The target is a DUF4198 domain-containing protein from a candidate division KSB1 bacterium.

Target sequence: MKKSPLLFISLFLFFSFFSCKKGSGNNPTISYYFRGTVYLNNIPTPDITVKLGIRDSSKFIGGLDWDENRETKTDSDGKYEFKITETHAEPHGWTWKVRALNPGTGEWTDWIYGGTVTAGKNGAGTLDIYM

Starting minibinder sequence: QYYRNFNQQDFERYFEFYFEYLRNVLRQARRMPNREQRRQVLQNLRDDKYWFRYRFQEFERAHEDEDEETRRRYRRQYRQILAFFEYLLALYAQ

The predicted pose of the binder on its target:
């Protein structure tokens, strides 16, 4: 089976990152960001409540349950941001989803799924919300 | 080292999660007409596929001493998830 060039490149970058961070034997502390813009009728809209769901994609038993307890509000540019900081000995990833409260209907949007954020992507993921 | 404590049951539970998660990604396509939003999901799915492949490679290394029938079963389940990823990538690229 041939390995794809993108998979090979991603694996190299991932290992290089961890090699550099382990020089003293201390595990790296990494911040993970989950970001986007909320649009109401195609206008970036401030003061919209956004809810985050995350799952630790590095664990099987505990990571199967979504942690949905985080909320924030969009800023003056309609942007939301969640931050999680963790210390890890090994490669790690967070699978994530978001939804927003529509002020016009009083209803939450459906969850939309943002994939998995890893340290190899500088710990950041982006997903805009349109309602 | 991630997978030294994983056994077959742990992998099957992780596999079930990915099927359920990807079913939700499939369902959301119907409710996601905005092109930029779909492009973001497409990019996120590409990254997620490579993460999943990386983790399976690590899992395979940790279980290289399993009998061949068991290893073939792991690979079949892995290929099912990859096929689902490929289907979704094509769907979101439309």
């Amino acid at each position: 089976m041939k390995k794809s060039p993108l998979l090979f490149i991603s694996l190299f970058l991932f290992f290089s990152f961890f090699s550099c961070k382990k020089g003293s034997g201390n595990n790296p502390t990494i911040s993970y960001y989950f970001r986007g813009t909320v649009y109401l009728n195609n206008i970036p809209t401030p003061d919209i409540t956004v809810k985050l769901g995350i799952r630790d994609s590095s664990k099987f038993i505990g990571g199967l349950d979504w942690d949905e307890n985080r909320e924030t509000k969009t800023d003056s540019d309609g942007k939301y941001e969640f931050k999680i900081t963790e210390t890890h000995a090994e490669p790690h990833g967070w699978t994530w989803k978001v939804r927003a409260l529509n002020p016009g209907t009083g209803e939450w949007t459906d969850w939309i799924y943002g994939g998995t954020v890893t340290a190899g992507k500088n710990g950041a993921g982006t997903l805009d919300i349109y309602m | 080292q991630y997978y030294r404590n994983f056994n077959q049951q742990d992998f099957e539970r992780y596999f079930e999660f990915y099927f359920e998660y990807l079913r939700n990604v499939l369902r959301q396509a119907r409710r996601m007409p905005n092109r930029e939003q779909r492009r973001q999901v497409l990019q996120n799915l590409r990254d997620d596929k490579y993460w999943f492949r990386y983790r399976f490679q690590e899992f395979e290394r940790a279980h290289e001493d399993e009998d061949e029938e068991t290893r073939r079963r792991y690979r079949r389940q892995y290929r099912q998830i990859l096929a689902f990823f490929e289907y979704l990538l094509a769907l979101y690229a439309q």

All structures and binding outcomes described here come from computational prediction, not from measurement.

The first mutant carries p.Arg46Glu, at a site in the binder's second helix that has no lasting contact with the target. Predicted affinity rises, and this mutant becomes the parent. Glu46 makes no steady contact either, but the binder shifts: its Phe6 and Asp10 reach target Ile61, and its Arg13 meets target Leu64, while a few other contacts lapse. The benefit is probably indirect, and the contacts do not reveal its cause.

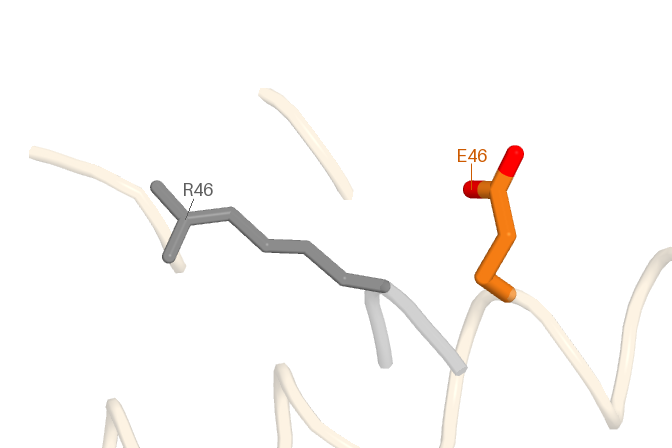
The p.Arg46Glu site, with the old side chain in gray and the new one in orange; target residues, blue in these close-ups, are too distant to appear here. These views use one predicted model apiece and draw its polar contacts as dashes; the text follows the consensus of the predictions, so the two can differ.

In the binder's first helix, p.Asn24Glu replaces a residue that rests against target Tyr113. The mutant underperforms in silico and is dropped. Glu24 still touches Tyr113, but the newly gained contacts with target Ile61 and Leu64 disappear. A negative charge may be a poor neighbor for this aromatic ring.

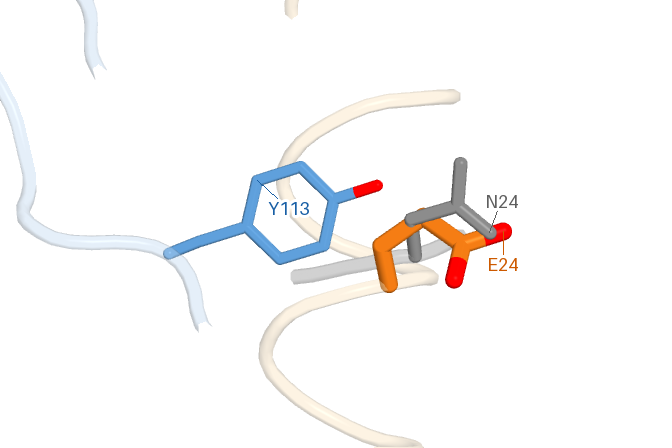
The p.Asn24Glu substitution beside target Tyr113.

The substitution p.Gln40Glu alters a second-helix residue that lies along target Thr126 to Asp128 and hydrogen bonds to the backbone and side chain of Asp128. It is predicted to be neutral, so the parent stays. Glu40 gives up these contacts for a hydrogen bond to the Thr126 backbone, which may offset the loss.

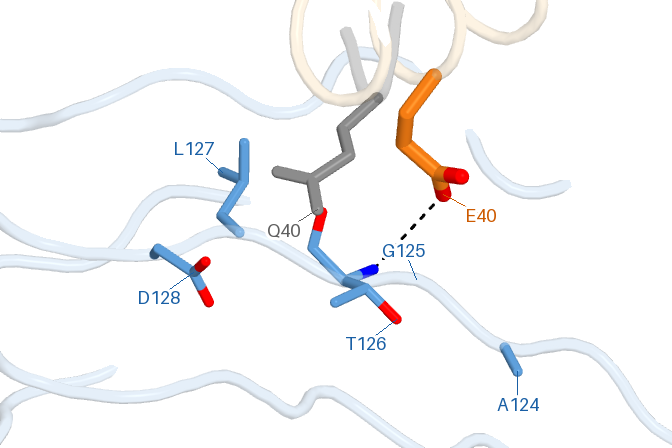
The p.Gln40Glu substitution with target residues Ala124 to Asp128.

One turn along, p.Asn44Ala removes an amide that hydrogen bonds to the backbone of target Gly114. Binder Asn44 also lies against target Gly115 and Thr116, sharing a main-chain hydrogen bond with the latter. Predicted affinity falls sharply, and Asn44 is retained. Ala44 only grazes the two glycines. Glycine leaves a strand's backbone accessible, and a methyl group probably cannot replace the amide's reach and hydrogen bonding there.

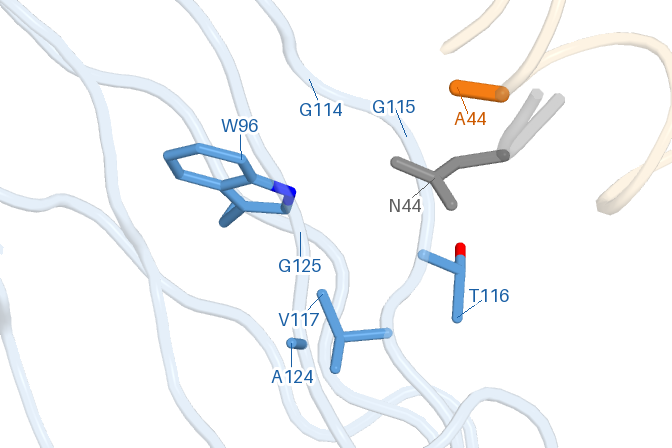
The p.Asn44Ala substitution near target Trp96, Gly114, Gly115 and Thr116.

With p.Trp51Phe, the second helix gives up an indole that touches target Ser57, Ser58, Pro91, His92 and Gly93 and hydrogen bonds to target Thr118. The change is predicted to be harmful and is not kept. Phe51 reaches only Gly93, Thr116 and Thr118, and binder Tyr18 loses its hydrogen bond to target Arg55. In this parent, the smaller ring seems to cover the site less well.

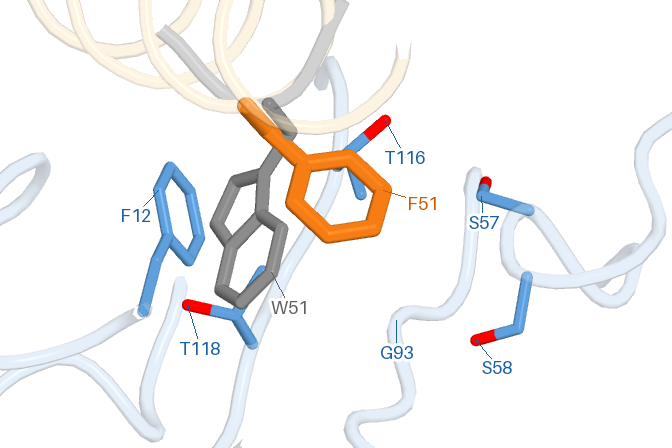
The p.Trp51Phe substitution, with the old binder laid onto the new pose, near target Ser57, Ser58, Gly93, Thr116 and Thr118.

Next is p.Arg55His, also in the second helix. The binder's arginine runs along the target loop from Ser58 to Phe60 and hydrogen bonds to the Ser58 backbone. The substitution is predicted to stabilize the complex, and the mutant becomes the parent. His55 keeps these contacts and adds hydrogen bonds to the backbone of target Ser57 and Lys59, while binder Asp48 gains one to the backbone of target Thr116. A compact, largely uncharged polar side chain may suit this loop better than a long cation does.

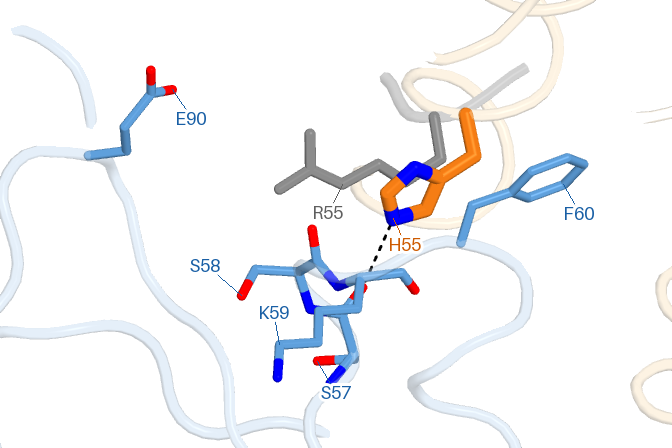
The p.Arg55His substitution with target Ser57, Ser58, Lys59, Phe60 and Glu90.

The substitution p.Asn24Ala returns to the binder residue resting on target Tyr113. It is predicted to be harmless, with no gain that would justify keeping it. Ala24 still touches the tyrosine. The amide thus looks dispensable, which suggests that glutamate's earlier cost came from its added charge or length.

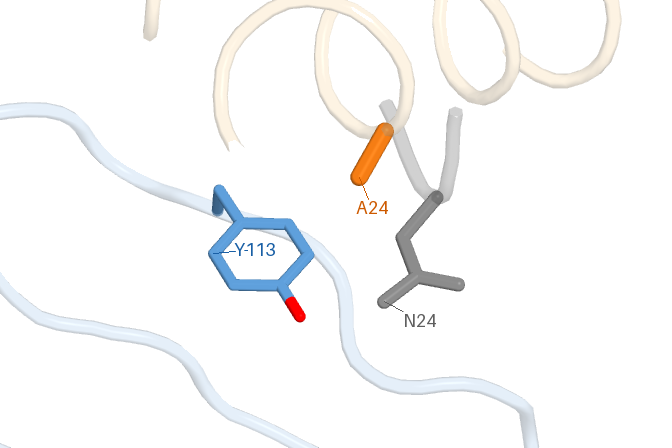
The p.Asn24Ala substitution beside target Tyr113.

Now p.Trp51Phe is tried in the His55 parent, where the indole touches target Ser57, Ser58, Pro91, His92 and Gly93 but has no hydrogen bond to Thr118. Predicted affinity holds steady, and Trp51 stays. This time the phenyl ring keeps all those neighbors except Pro91 and adds Thr116 and Thr118. His55 may hold the adjacent loop well enough for a smaller ring to suffice: a substitution's effect can depend on its background.

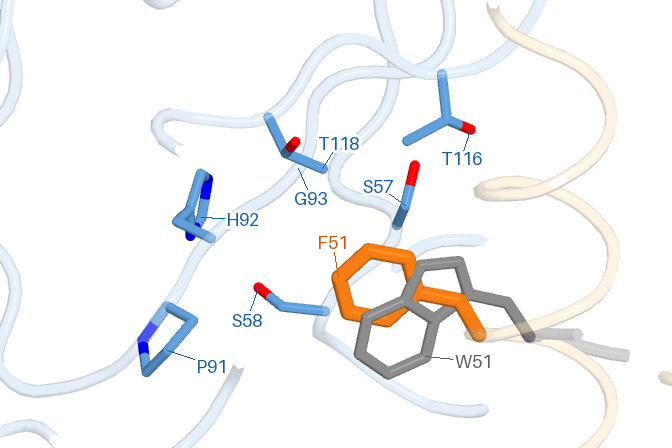
The p.Trp51Phe substitution among target Ser57, Ser58, Pro91, His92, Gly93, Thr116 and Thr118.

In the binder's N-terminal loop, p.Tyr2Gln replaces a ring that only brushes target Phe60. The mutant is level with the parent in silico and is set aside. Gln2 has no persistent contact, so the glancing one probably contributed little.

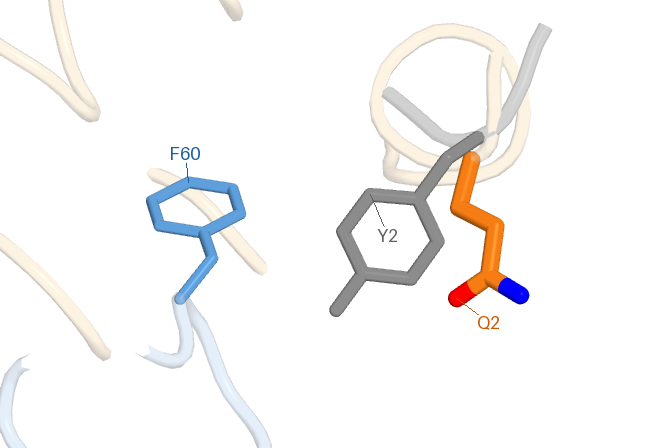
The p.Tyr2Gln substitution near target Phe60.

The substitution p.Asp48Asn neutralizes a second-helix carboxylate that sits against target Gly115 and hydrogen bonds to both the backbone and side chain of Thr116. It is predicted to be strongly deleterious, and Asp48 is retained. Asn48 bonds to target Arg55 instead, the binder shifts, and its Tyr21 loses target Trp66 and Thr95. Both oxygens of aspartate accept hydrogen bonds, whereas asparagine swaps one for a donor. That swap, or the lost charge, likely undoes the anchor on Thr116.

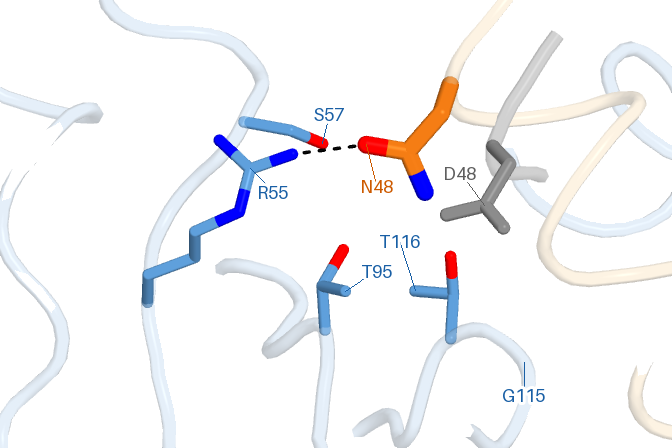
The p.Asp48Asn substitution with target Arg55, Ser57, Thr95, Gly115 and Thr116.

In the binder's third helix, p.Leu89Ile changes a residue with no regular target contact. The predicted effect is neutral, and the parent stands. Ile89 also stays clear of the target, so little is expected from this exchange of similar hydrophobes.

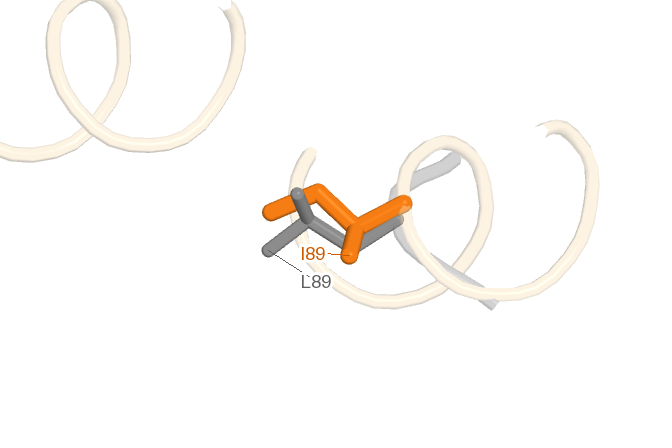
The p.Leu89Ile site, with no target residue near enough to draw.

Back in the second helix, p.Tyr54Arg replaces a ring that has no stable hold on the target in this parent. Predicted affinity is essentially unchanged, and Tyr54 stays. Arg54 finds no partner either, which probably explains why the added charge matters so little.

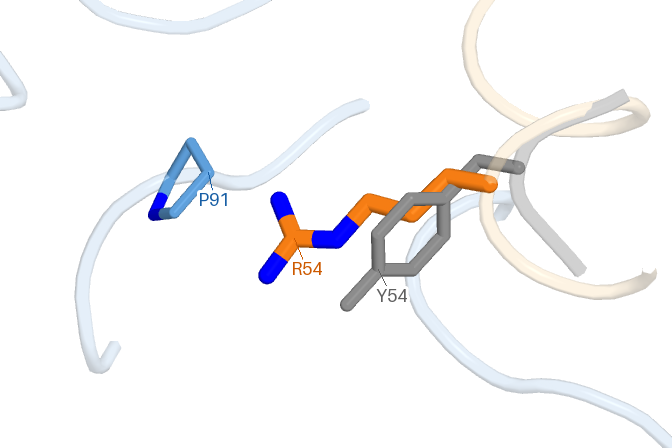
The p.Tyr54Arg substitution near target Pro91.

With p.His55Gln, an amide replaces the binder imidazole that touches target Ser58 to Phe60 and hydrogen bonds along the backbone from Ser57 to Lys59. The change is predicted to be harmless but is not adopted. Gln55 keeps the Ser57 bond and still touches Lys59 and Phe60. The full set of histidine bonds therefore seems unnecessary, and a neutral polar side chain shorter than arginine may be what counts.

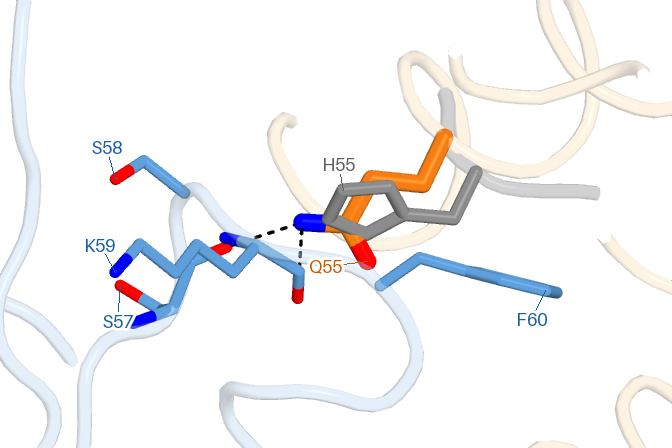
The p.His55Gln substitution along target Ser57 to Phe60.

The substitution p.Asp47Asn neutralizes a second-helix residue that touches target Thr116 and hydrogen bonds to Thr118. The mutant performs like the parent in silico and is not carried forward. Asn47 touches both threonines and bonds to the Thr116 backbone. Here an amide apparently offers an adequate alternative, although the same exchange next door at binder position 48 is predicted to be very costly.

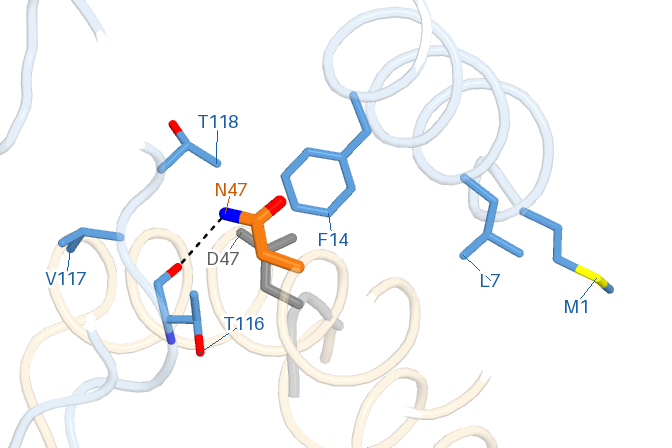
The p.Asp47Asn substitution with target Leu7, Phe14, Thr116, Val117 and Thr118.

In the N-terminal loop, p.Phe6Ile alters a binder residue nestled against target Phe60 and Ile61. It is predicted to be neutral, leaving the parent in place. Ile6 reaches both residues, suggesting that hydrophobic bulk matters more here than aromaticity.

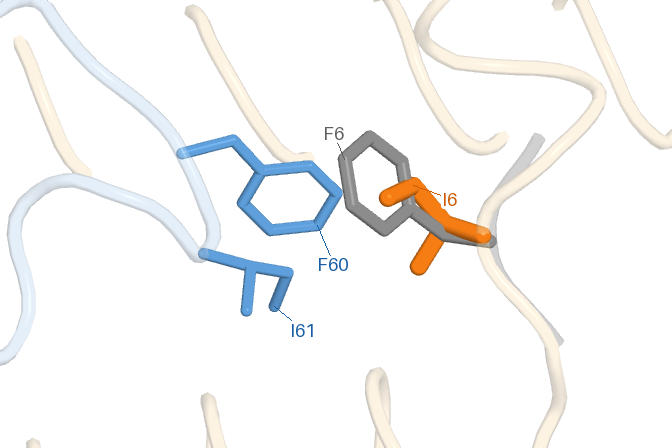
The p.Phe6Ile substitution against target Phe60 and Ile61.

Nearby, p.Asp10Asn removes the charge from a first-helix residue that leans on target Ile61. Predicted affinity hardly moves, and Asp10 stays. Asn10 makes the same contact, consistent with a nonpolar partner that makes no use of the charge.

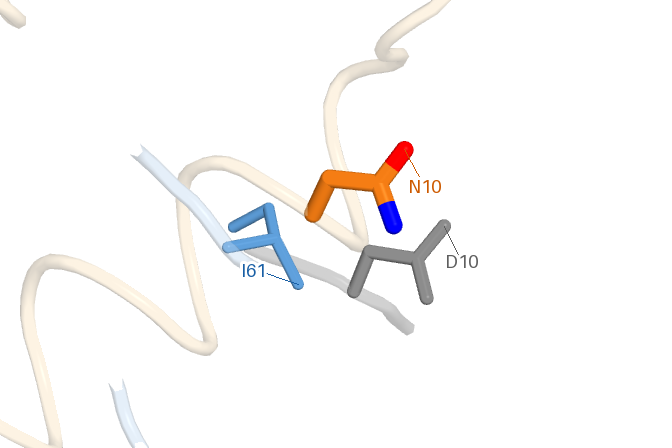
The p.Asp10Asn substitution beside target Ile61.

The substitution p.Tyr18Ala truncates a first-helix residue that hydrogen bonds to target Arg55. It is predicted to be harmless, and the parent is unchanged. Ala18 no longer engages the target, and the salt bridge from binder Arg13 to target Asp65 also goes. These polar links may add little because water can replace them.

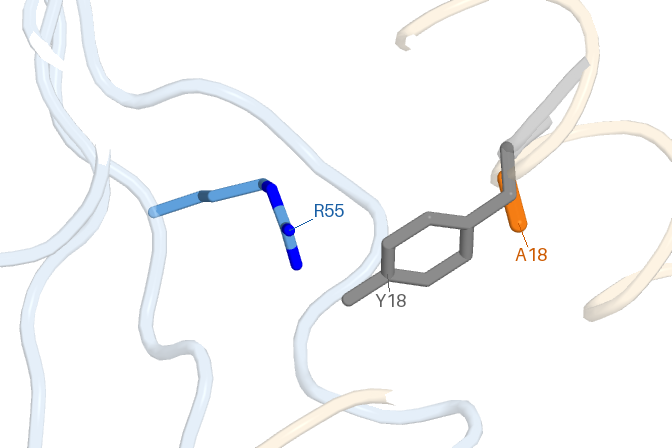
The p.Tyr18Ala substitution near target Arg55.

With p.Asp10Glu, the binder side chain leaning on target Ile61 becomes longer and keeps its charge. The mutant matches the parent in silico and is not kept. Glu10 preserves the contact, so this site appears to tolerate modest changes in length as well as charge.

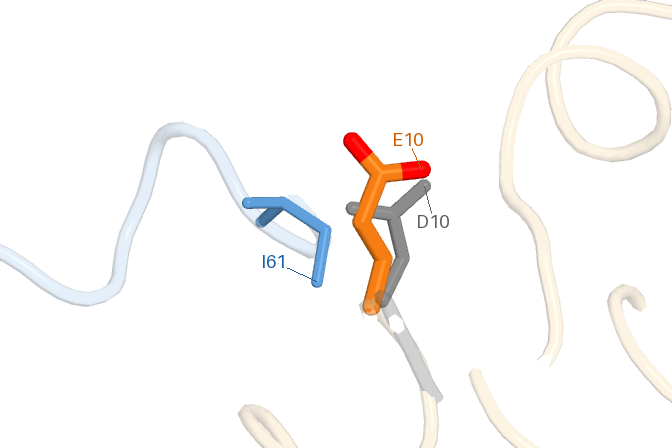
The p.Asp10Glu substitution beside target Ile61.

The substitution p.Glu46Gln neutralizes a second-helix residue that, in the current parent, touches target Leu7. The predicted effect is neutral, and Glu46 stays. Gln46 touches target Phe8 instead. The earlier gain at this position may therefore owe more to removing arginine than to adding a negative charge.

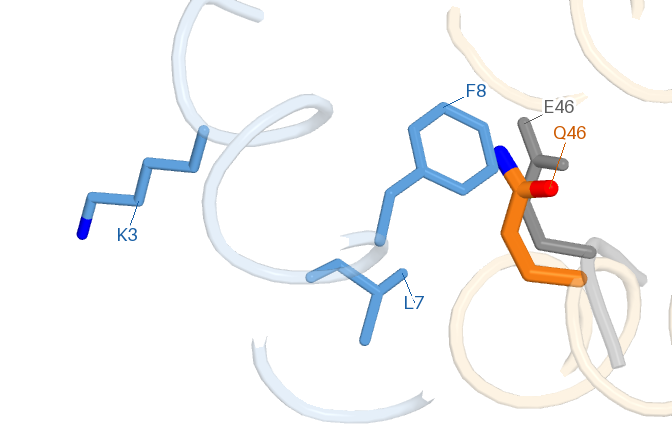
The p.Glu46Gln substitution with target Lys3, Leu7 and Phe8.

The best design carries p.Arg46Glu and p.Arg55His. It far outperforms the starting binder in silico, and its interface is predicted with confidence.

Final sequence: QYYRNFNQQDFERYFEFYFEYLRNVLRQARRMPNREQRRQVLQNLEDDKYWFRYHFQEFERAHEDEDEETRRRYRRQYRQILAFFEYLLALYAQ

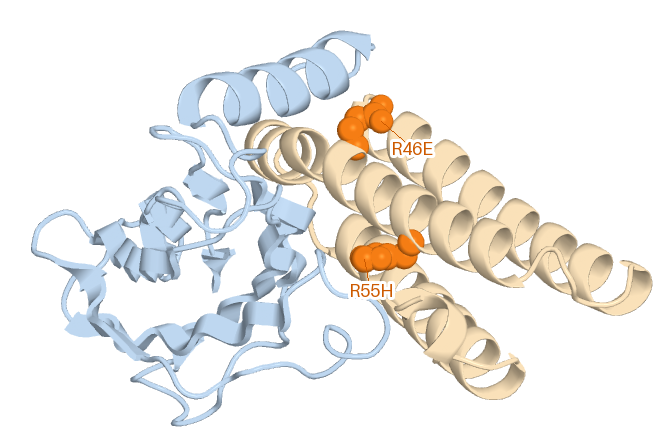
The final complex, with the target in pale blue, the binder in pale orange and the side chains that differ from the start as orange spheres.

For this target, the predictions favor a binder whose second helix hydrogen bonds to the strand from Gly114 to Thr116. Binder Asn44 and Asp48 are the clearest anchors: the first appears to need its amide and the second its carboxylate. Against the target's Ser57 to Phe60 loop, binder position 55 does best with histidine or glutamine. Position 51 favors a large aromatic ring over target Gly93, with tryptophan the safer choice because phenylalanine matches it only in the His55 background.

Around this core, the models favor a hydrophobe at binder position 6 for target Phe60 and Ile61, a small uncharged residue at 24 for target Tyr113, and glutamate or glutamine at 46. Binder Tyr14, Phe17, Tyr21 and Gln28 also line the interface, though their importance is untested. Positions 2, 10, 18, 40, 47, 54 and 89 accept the substitutions tried without predicted gain. The predictions argue against arginine at binder positions 46 and 55, glutamate at 24 and, most strongly, alanine at 44 or asparagine at 48.